# Fitting a helical minibinder to a bacteriocin transporter

A helical surface that mixes aromatic and aliphatic side chains with amides, hydroxyls and charges poses a double problem: a binder must cover the nonpolar parts without stranding polar groups away from water. Here that surface belongs to a putative bacteriocin ABC transporter from Eubacteriales.

Target sequence, possibly a single domain: MTERKKELPSISLEQFIDFVEQCQEAYRLSYSSVGDEDKSLQDYLHALEFTDNKYDMHNEALKLWQSRKARRRHKDIMLLNKEIAEYFADGAGKKFLNELRQLLGRQRKQEQYVEGQRAYHRRMPDKD

Starting minibinder, 63 residues: GIREDFAFALRLARRFAAYLERKNRKNRKNDGDDDDTDFLLRNVARFFFFLFFFFMRKFRRRR

Structure prediction before any mutation:
Amino acid sequence: MTERKKELPSISLEQFIDFVEQCQEAYRLSYSSVGDEDKSLQDYLHALEFTDNKYDMHNEALKLWQSRKARRRHKDIMLLNKEIAEYFADGAGKKFLNELRQLLGRQRKQEQYVEGQRAYHRRMPDKD
Amino acid sequence: GIREDFAFALRLARRFAAYLERKNRKNRKNDGDDDDTDFLLRNVARFFFFLFFFFMRKFRRRR
């Protein structure tokens, strides 16, 4: 199955569509995560301000430090995916992506027709 | 413009090639076979031609 799957043109087209969708999803999720960390920043700063001992200060500082590192990681992912996600989100890019999805459908139908010709030439019914 | 669309298509093709390389490495576990390289080249070429035809069609629709 895998070797014949790799030879079909629809596999490559589907992989490209999947790639674009993965970029869009990574952008959407990372954008949301950066926003979540931005909302949490004031809570961490407030909690740190109200500590009254070294133990609580260290614990709150650690939470803030981890939050800033997580935000940086999410923002890196967001920026890496921004151009592709935005291009395909509206306008000509969105239209092009939809045209590719329609093309995938037509390509699959043609491939099924060709594979059906091969299956039709096989002698399978005599096994009963 | 044309230059920006072509540059975008090239960047997209390069990112797609990297995606395929990562996907194939997960499936093959350090298989140094030239068949994997040939598969990648074919897929990147097919994708680049699809993008190039799309941009050529876009420019033929100019007013």
């Amino acid at each position: 199955m895998t070797e014949r799957k790799k030879e079909l043109p629809s596999i490559s087209l589907e992989q490209f569509i999947d790639f674009v969708e993965q970029c869009q999803e990574a952008y959407r999720l990372s954008y949301s995560s950066v926003g979540d960390e931005d909302k949490s920043l004031q809570d961490y700063l407030h909690a740190l301000e109200f500590t009254d001992n070294k133990y609580d200060m260290h614990n709150e500082a650690l939470k803030l430090w981890q939050s800033r590192k997580a935000r940086r990681r999410h923002k890196d992912i967001m920026l890496l995916n921004k151009e592709i996600a935005e291009y395909f989100a509206d306008g000509a890019g969105k239209k092009f992506l939809n045209e590719l999805r329609q093309l995938l459908g037509r390509q699959r139908k043609q491939e099924q027709y060709v594979e059906g010709q091969r299956a039709y030439h096989r002698r399978m019914p005599d096994k009963d | 413009g044309i230059r920006e669309d072509f540059a975008f298509a090239l960047r997209l093709a390069r990112r797609f090639a990297a995606y395929l390389e990562r996907k194939n490495r997960k499936n093959r576990k350090n298989d140094g076979d030239d068949d994997d390289t040939d598969f990648l080249l074919r897929n990147v070429a097919r994708f680049f031609f699809f993008l190039f035809f799309f941009f050529m069609r876009k420019f033929r629709r100019r007013r």

In the binder's first helix, Phe8, Leu12, Arg15, Phe16 and Tyr19 cover a patch that includes target Phe16, Phe19, Ile84, Tyr87 and Phe88. The second helix reaches from target Lys6 to Phe96. Every structure and binding effect described here is computed rather than measured. Each candidate is made from the running best and compared with it.

## Candidate 1: F39Y

Binder Phe39, in the second helix, rests against target Lys6. Adding a hydroxyl is predicted to diminish binding. The candidate cannot be placed reliably on the target, so the cause is unclear.

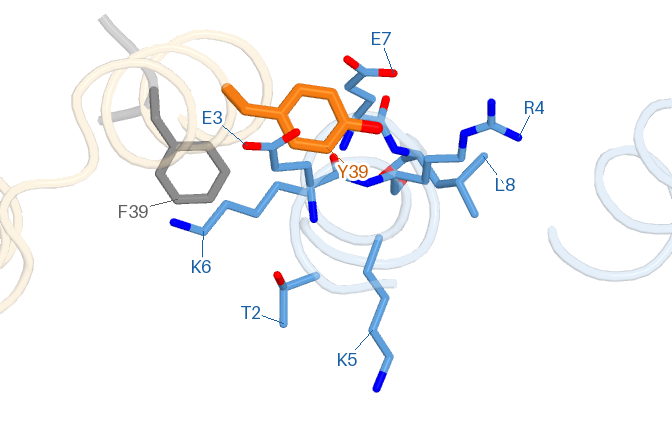
F39Y near target Lys6 and Glu7, with the old side chain gray, the new one orange and target residues blue. In every panel, a dashed line is a polar contact in that particular model; some don't hold up in repeat predictions, and the text doesn't count them.

## Candidate 2: D31L

Leucine replaces binder Asp31, a first-helix residue with no lasting target contact. The candidate is inferior by the score. Its binding geometry is uncertain, and no lost Asp31 contact can explain the result.

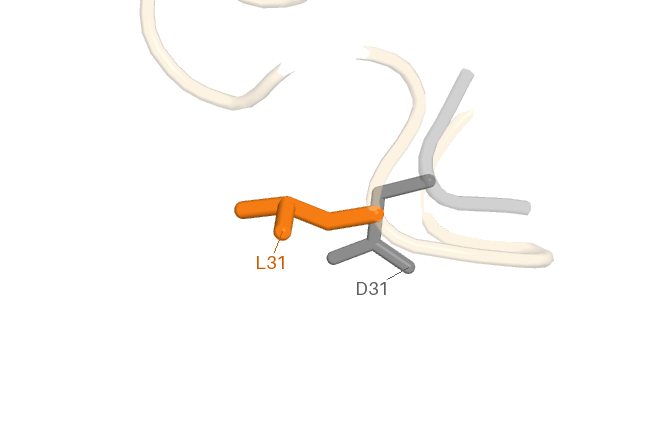
D31L, with no target residue close enough to draw.

## Candidate 3: R15F, K23L and F54W

Binder Arg15 lies against target Phe19 and Ile84 and hydrogen-bonds to Asn81 and the Leu80 backbone. Binder Lys23 grazes target Gln15, while Phe54 meets target Phe96. Together the edits are predicted to be harmful. No dependable complex emerges. Phenylalanine cannot supply arginine's hydrogen bonds, but any of the edits could be responsible.

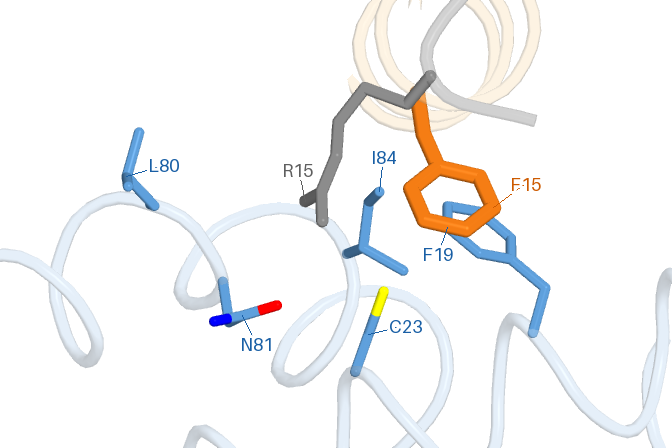
R15F among target Phe19, Leu80, Asn81 and Ile84.

## Candidate 4: F54H

Binder Phe54, the second-helix partner of target Phe96, becomes histidine. This edit is predicted to diminish binding. The new contacts are uncertain, though a smaller, more polar ring may cover Phe96 less well.

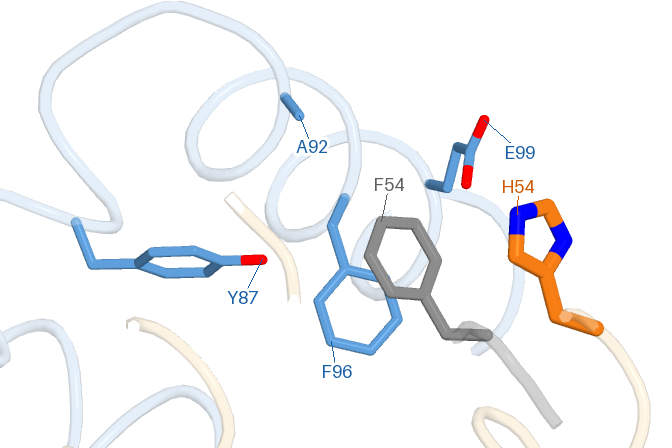
F54H near target Tyr87, Ala92, Phe96 and Glu99.

## Candidate 5: F54L

Leucine now replaces the same ring beside target Phe96. The result is inferior by the score, with no well-defined placement. Since leucine is also nonpolar, hydrophobicity alone seems insufficient here in the starting design.

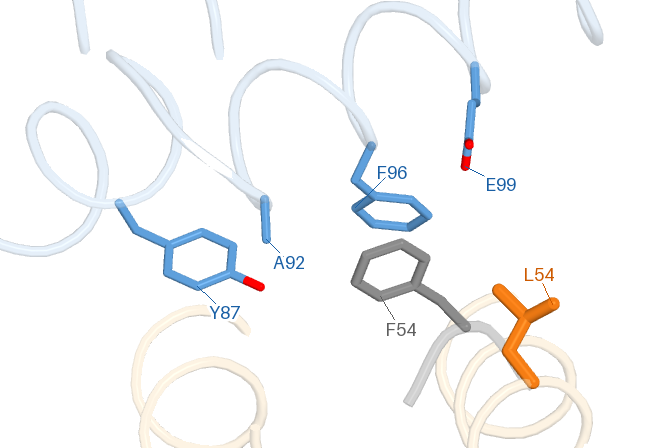
F54L near target Tyr87, Ala92 and Phe96.

## Candidate 6: R15K

Lysine keeps the charge of binder Arg15, the hydrogen-bond donor to target Leu80 and Asn81. The exchange is predicted to be harmful. Although the complex is unresolved, this isolated edit suggests that arginine's reach or branched guanidinium group matters beyond its charge. The starting design remains the running best.

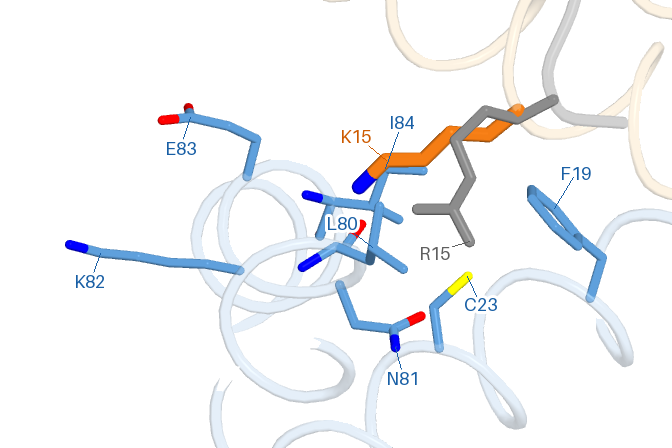
R15K beside target Phe19, Leu80, Asn81 and Ile84.

## Candidate 7: R11Y, Y19W and F54H

Binder Arg11 has no regular partner, Tyr19 touches target Phe19 and Gln22, and Phe54 touches target Phe96. The combination is superior by the score, and all three edits are carried forward.

The binder shifts on the target. Tyr11 meets target Ile84, while Trp19 spreads across target Gln15, Asp18, Phe19 and Gln22, hydrogen-bonding to the last. An indole offers both a broad face and an NH donor, which plausibly suits this mixed patch. His54 makes no persistent contact and was unfavorable alone, so the gain probably comes from one or both of the other edits.

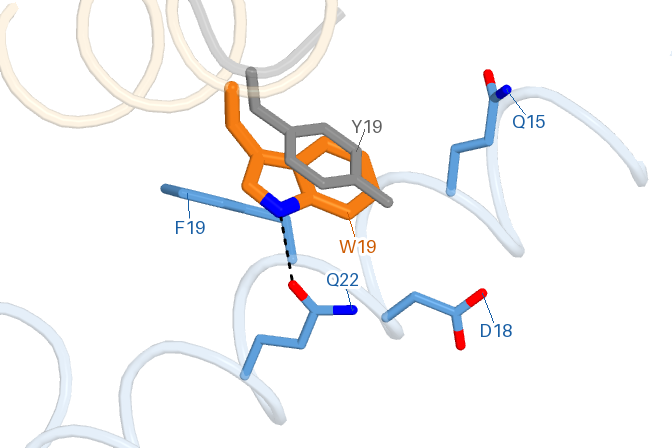
Y19W with target Gln15, Asp18, Phe19 and Gln22.

## Candidate 8: F8W, L12K and R46A

Binder Phe8 leans on target Tyr87, Leu12 sits among target Phe16, Ile84 and Phe88, and Arg46 lacks a consistent partner. These edits are predicted to diminish binding greatly. No reliable arrangement is found. Burying lysine's charge among nonpolar residues is a likely cost, although it is not tested separately.

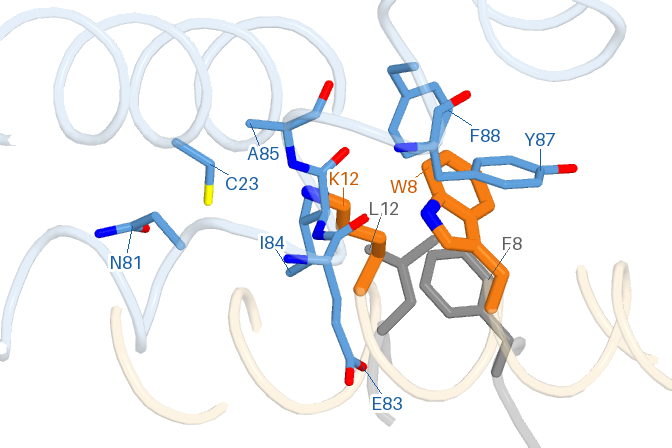
L12K and F8W near target Ile84, Tyr87 and Phe88.

## Candidate 9: F8L, W19Y and F39W

Three binder aromatics change: Phe8 on target Tyr87, Trp19 on the patch around target Phe19 and Gln22, and Phe39 on target Lys6. By the score, the candidate is far inferior. Its contacts cannot be assigned with confidence. Smaller side chains at positions 8 and 19 may surrender packing, or Trp39 may fit poorly.

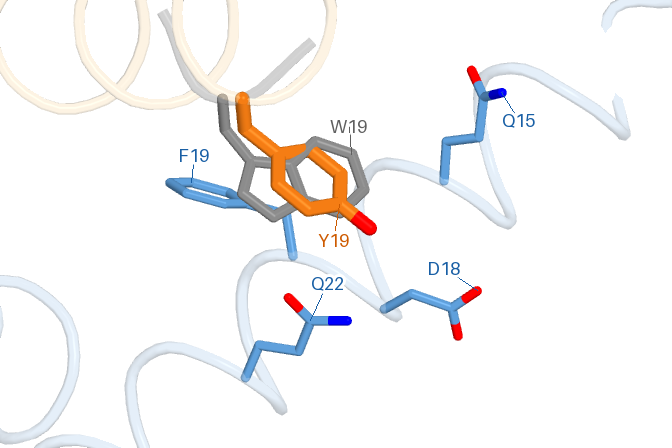
W19Y with target Gln15, Asp18, Phe19 and Gln22.

## Candidate 10: N24L

Binder Asn24, in the first helix, makes no sustained target contact. Leucine here is predicted to boost binding and joins the running best.

Leu24 does not engage the target either, but the binder repositions. Lys23 gains a hydrogen bond to target Gln15, Phe39 reaches target Ile11, and Asn43 settles against target Ser12, while Leu12 leaves target Phe16. Leucine favors helices more than asparagine does, so the effect may act through the binder's own structure.

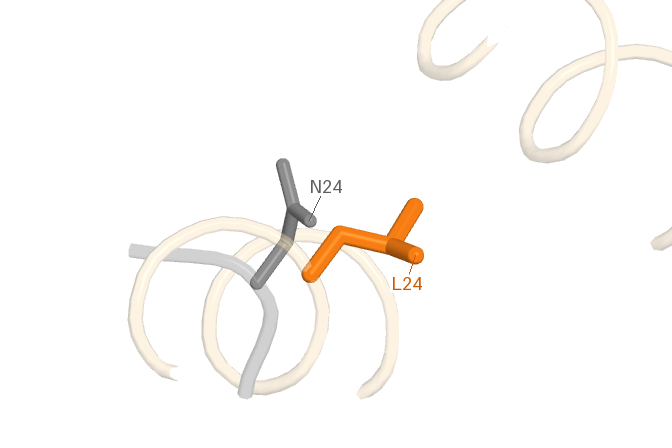
N24L, with no target residue within drawing range.

## Candidate 11: K58E

This edit reverses the charge of binder Lys58, which touches target Ala92 from the second helix. It is predicted to be helpful and is kept. Glu58 still touches Ala92, so the contacts do not explain the gain. Reducing the positive charge of this arginine-rich end of the binder may contribute.

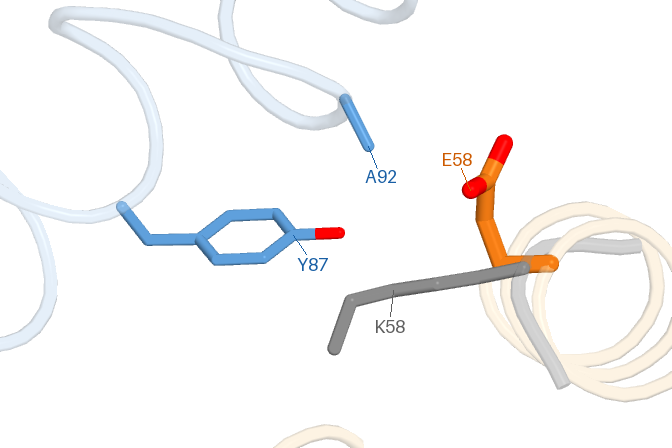
K58E near target Tyr87 and Ala92.

## Candidate 12: N43Q, V44A and R46F

Binder Asn43 and Arg46 now both touch and hydrogen-bond to target Ser12, whereas Val44 has no stable target contact. The edited design is far inferior by the score. Gln43 preserves the hydrogen bond, but Phe46 only brushes Ser12, and Ala44 stays unengaged. Binder Phe39 also loses target Ile11 and Gln15, suggesting that the edits together loosen this end of the interface.

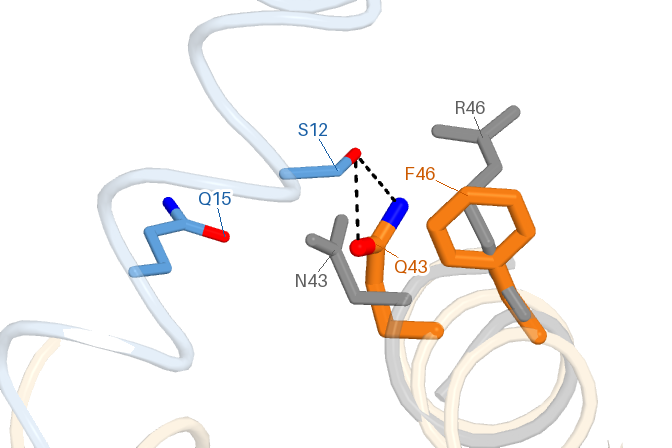
N43Q and R46F beside target Ser12 and Gln15.

## Candidate 13: D33P, R57L and E58L

Binder Asp33 lies in the loop without a target partner, Arg57 forms a salt bridge with target Glu99, and Glu58 meets target Ala92. The set is predicted to be very harmful. Leu58 retains Ala92, but neither Pro33 nor Leu57 holds the target, and Phe39 loses target Gln15. The missing salt bridge is a plausible cause, though proline's backbone constraint or the loss of Glu58's charge could also matter.

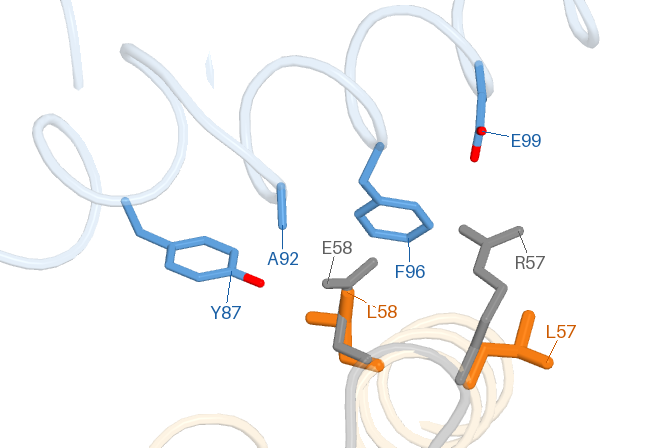
R57L and E58L near target Ala92, Phe96 and Glu99.

## Candidate 14: F39Y

In the running best, binder Phe39 lies against target Ile11 and Gln15. Tyrosine in this setting is predicted to be harmless, with no clear gain, and is not adopted. Tyr39 touches target Lys6 and hydrogen-bonds to Gln15, while binder Leu20 loses Gln15, so gains and losses may cancel. Comparison with candidate 1 shows that an edit's effect depends on the surrounding design.

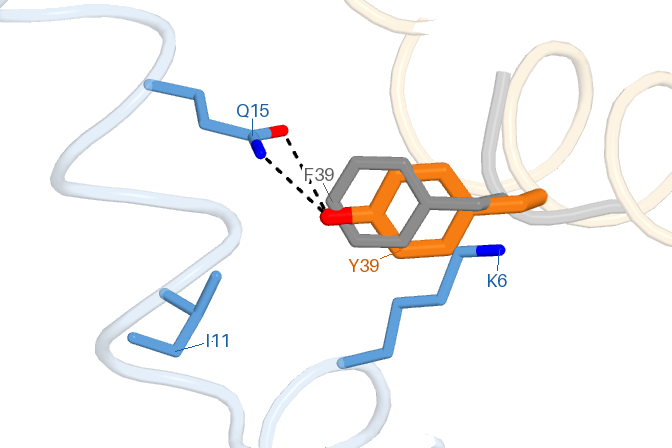
F39Y among target Lys6, Ile11 and Gln15.

## Candidate 15: L12I, D35E and R46F

Binder Leu12 contacts target Ile84 and Phe88, Asp35 has no settled partner, and Arg46 hydrogen-bonds to target Ser12. The candidate is about level by the score, so the running best stands.

Ile12 keeps leucine's partners and adds target Phe16, which binder Leu51 also reaches. This packing may offset Phe46's separation from Ser12 and Glu35's approach to the like-charged target Glu3. R46F, shared with candidate 12, therefore need not bring a large loss in every combination.

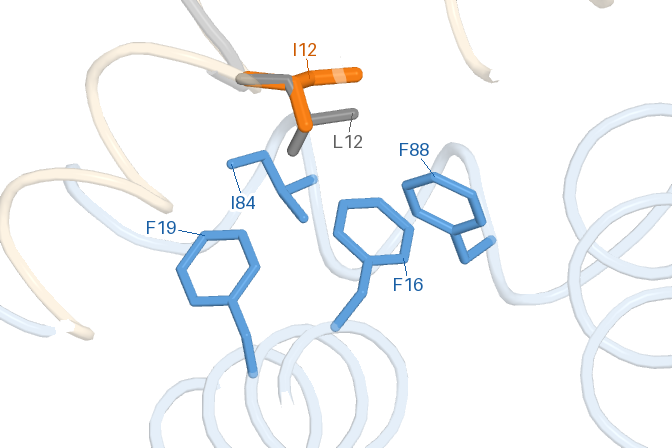
L12I among target Phe16, Phe19, Ile84 and Phe88.

## Candidate 16: D31L

Binder Asp31, still without a lasting target contact, again becomes leucine. Predicted binding is essentially unchanged, and the edit is left out. Leu31 finds no partner. Elsewhere, binder Phe50 gains target Leu103 and Phe39 loses target Gln15, perhaps an even trade.

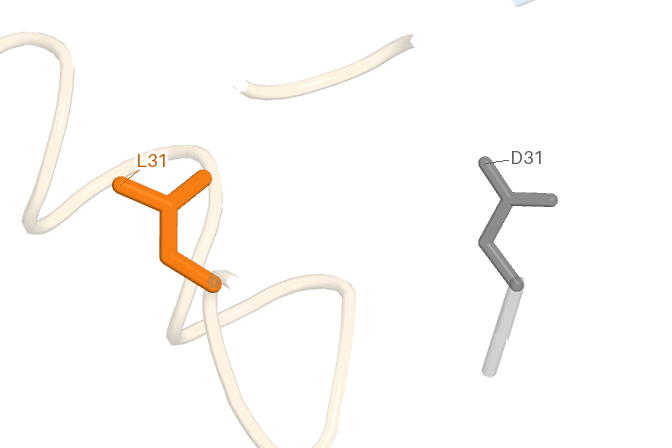
D31L, with no target residue near enough to show.

## The final design

The overall best is candidate 11, carrying R11Y, Y19W, N24L, F54H and K58E. It is far superior to the start by the score, and its interface is modelled with confidence.

Final sequence: GIREDFAFALYLARRFAAWLERKLRKNRKNDGDDDDTDFLLRNVARFFFFLFFHFMREFRRRR

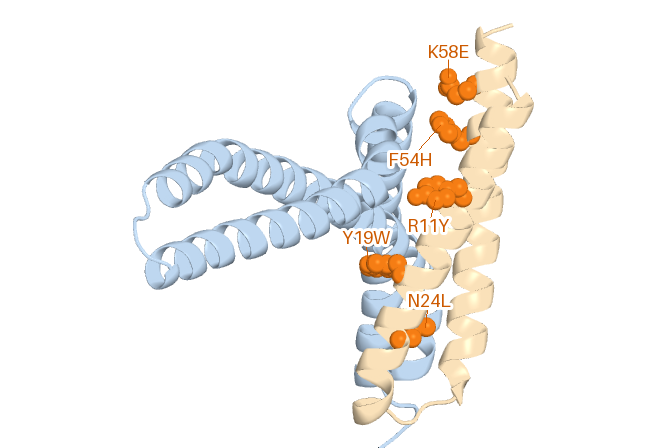
The final complex, with the target pale blue, the binder pale orange and side chains that differ from the start as orange spheres.

## What this target wants from a binder

On the first helix, the predictions favor broad nonpolar packing with well-placed hydrogen bonds. Aromatics at binder positions 8, 11 and 16 cover target Tyr87, Ile84 and the Phe16/Phe19 pair, respectively. Position 12 suits an aliphatic side chain against target Ile84 and Phe88. Arginine is preferred at 15, where it bonds to target Leu80 and Asn81, and tryptophan at 19 spans target Gln15 to Gln22. Leucine at 24 appears to help indirectly.

On the second helix, the favored design places an aromatic at 39 near target Ile11 and Gln15, hydrogen-bonding side chains at 43 and 46 beside target Ser12, and Arg57 opposite target Glu99. Glutamate is preferred to lysine at 58. His54 ultimately hydrogen-bonds to target Tyr87 and touches Ala92 and Phe96, although no candidate shows it helping by itself.

The predictions argue against lysine at 15. Less certainly, because those edits came in groups, they also discourage a charge at 12, replacing Phe8, shrinking Trp19 and removing the Arg57 salt bridge.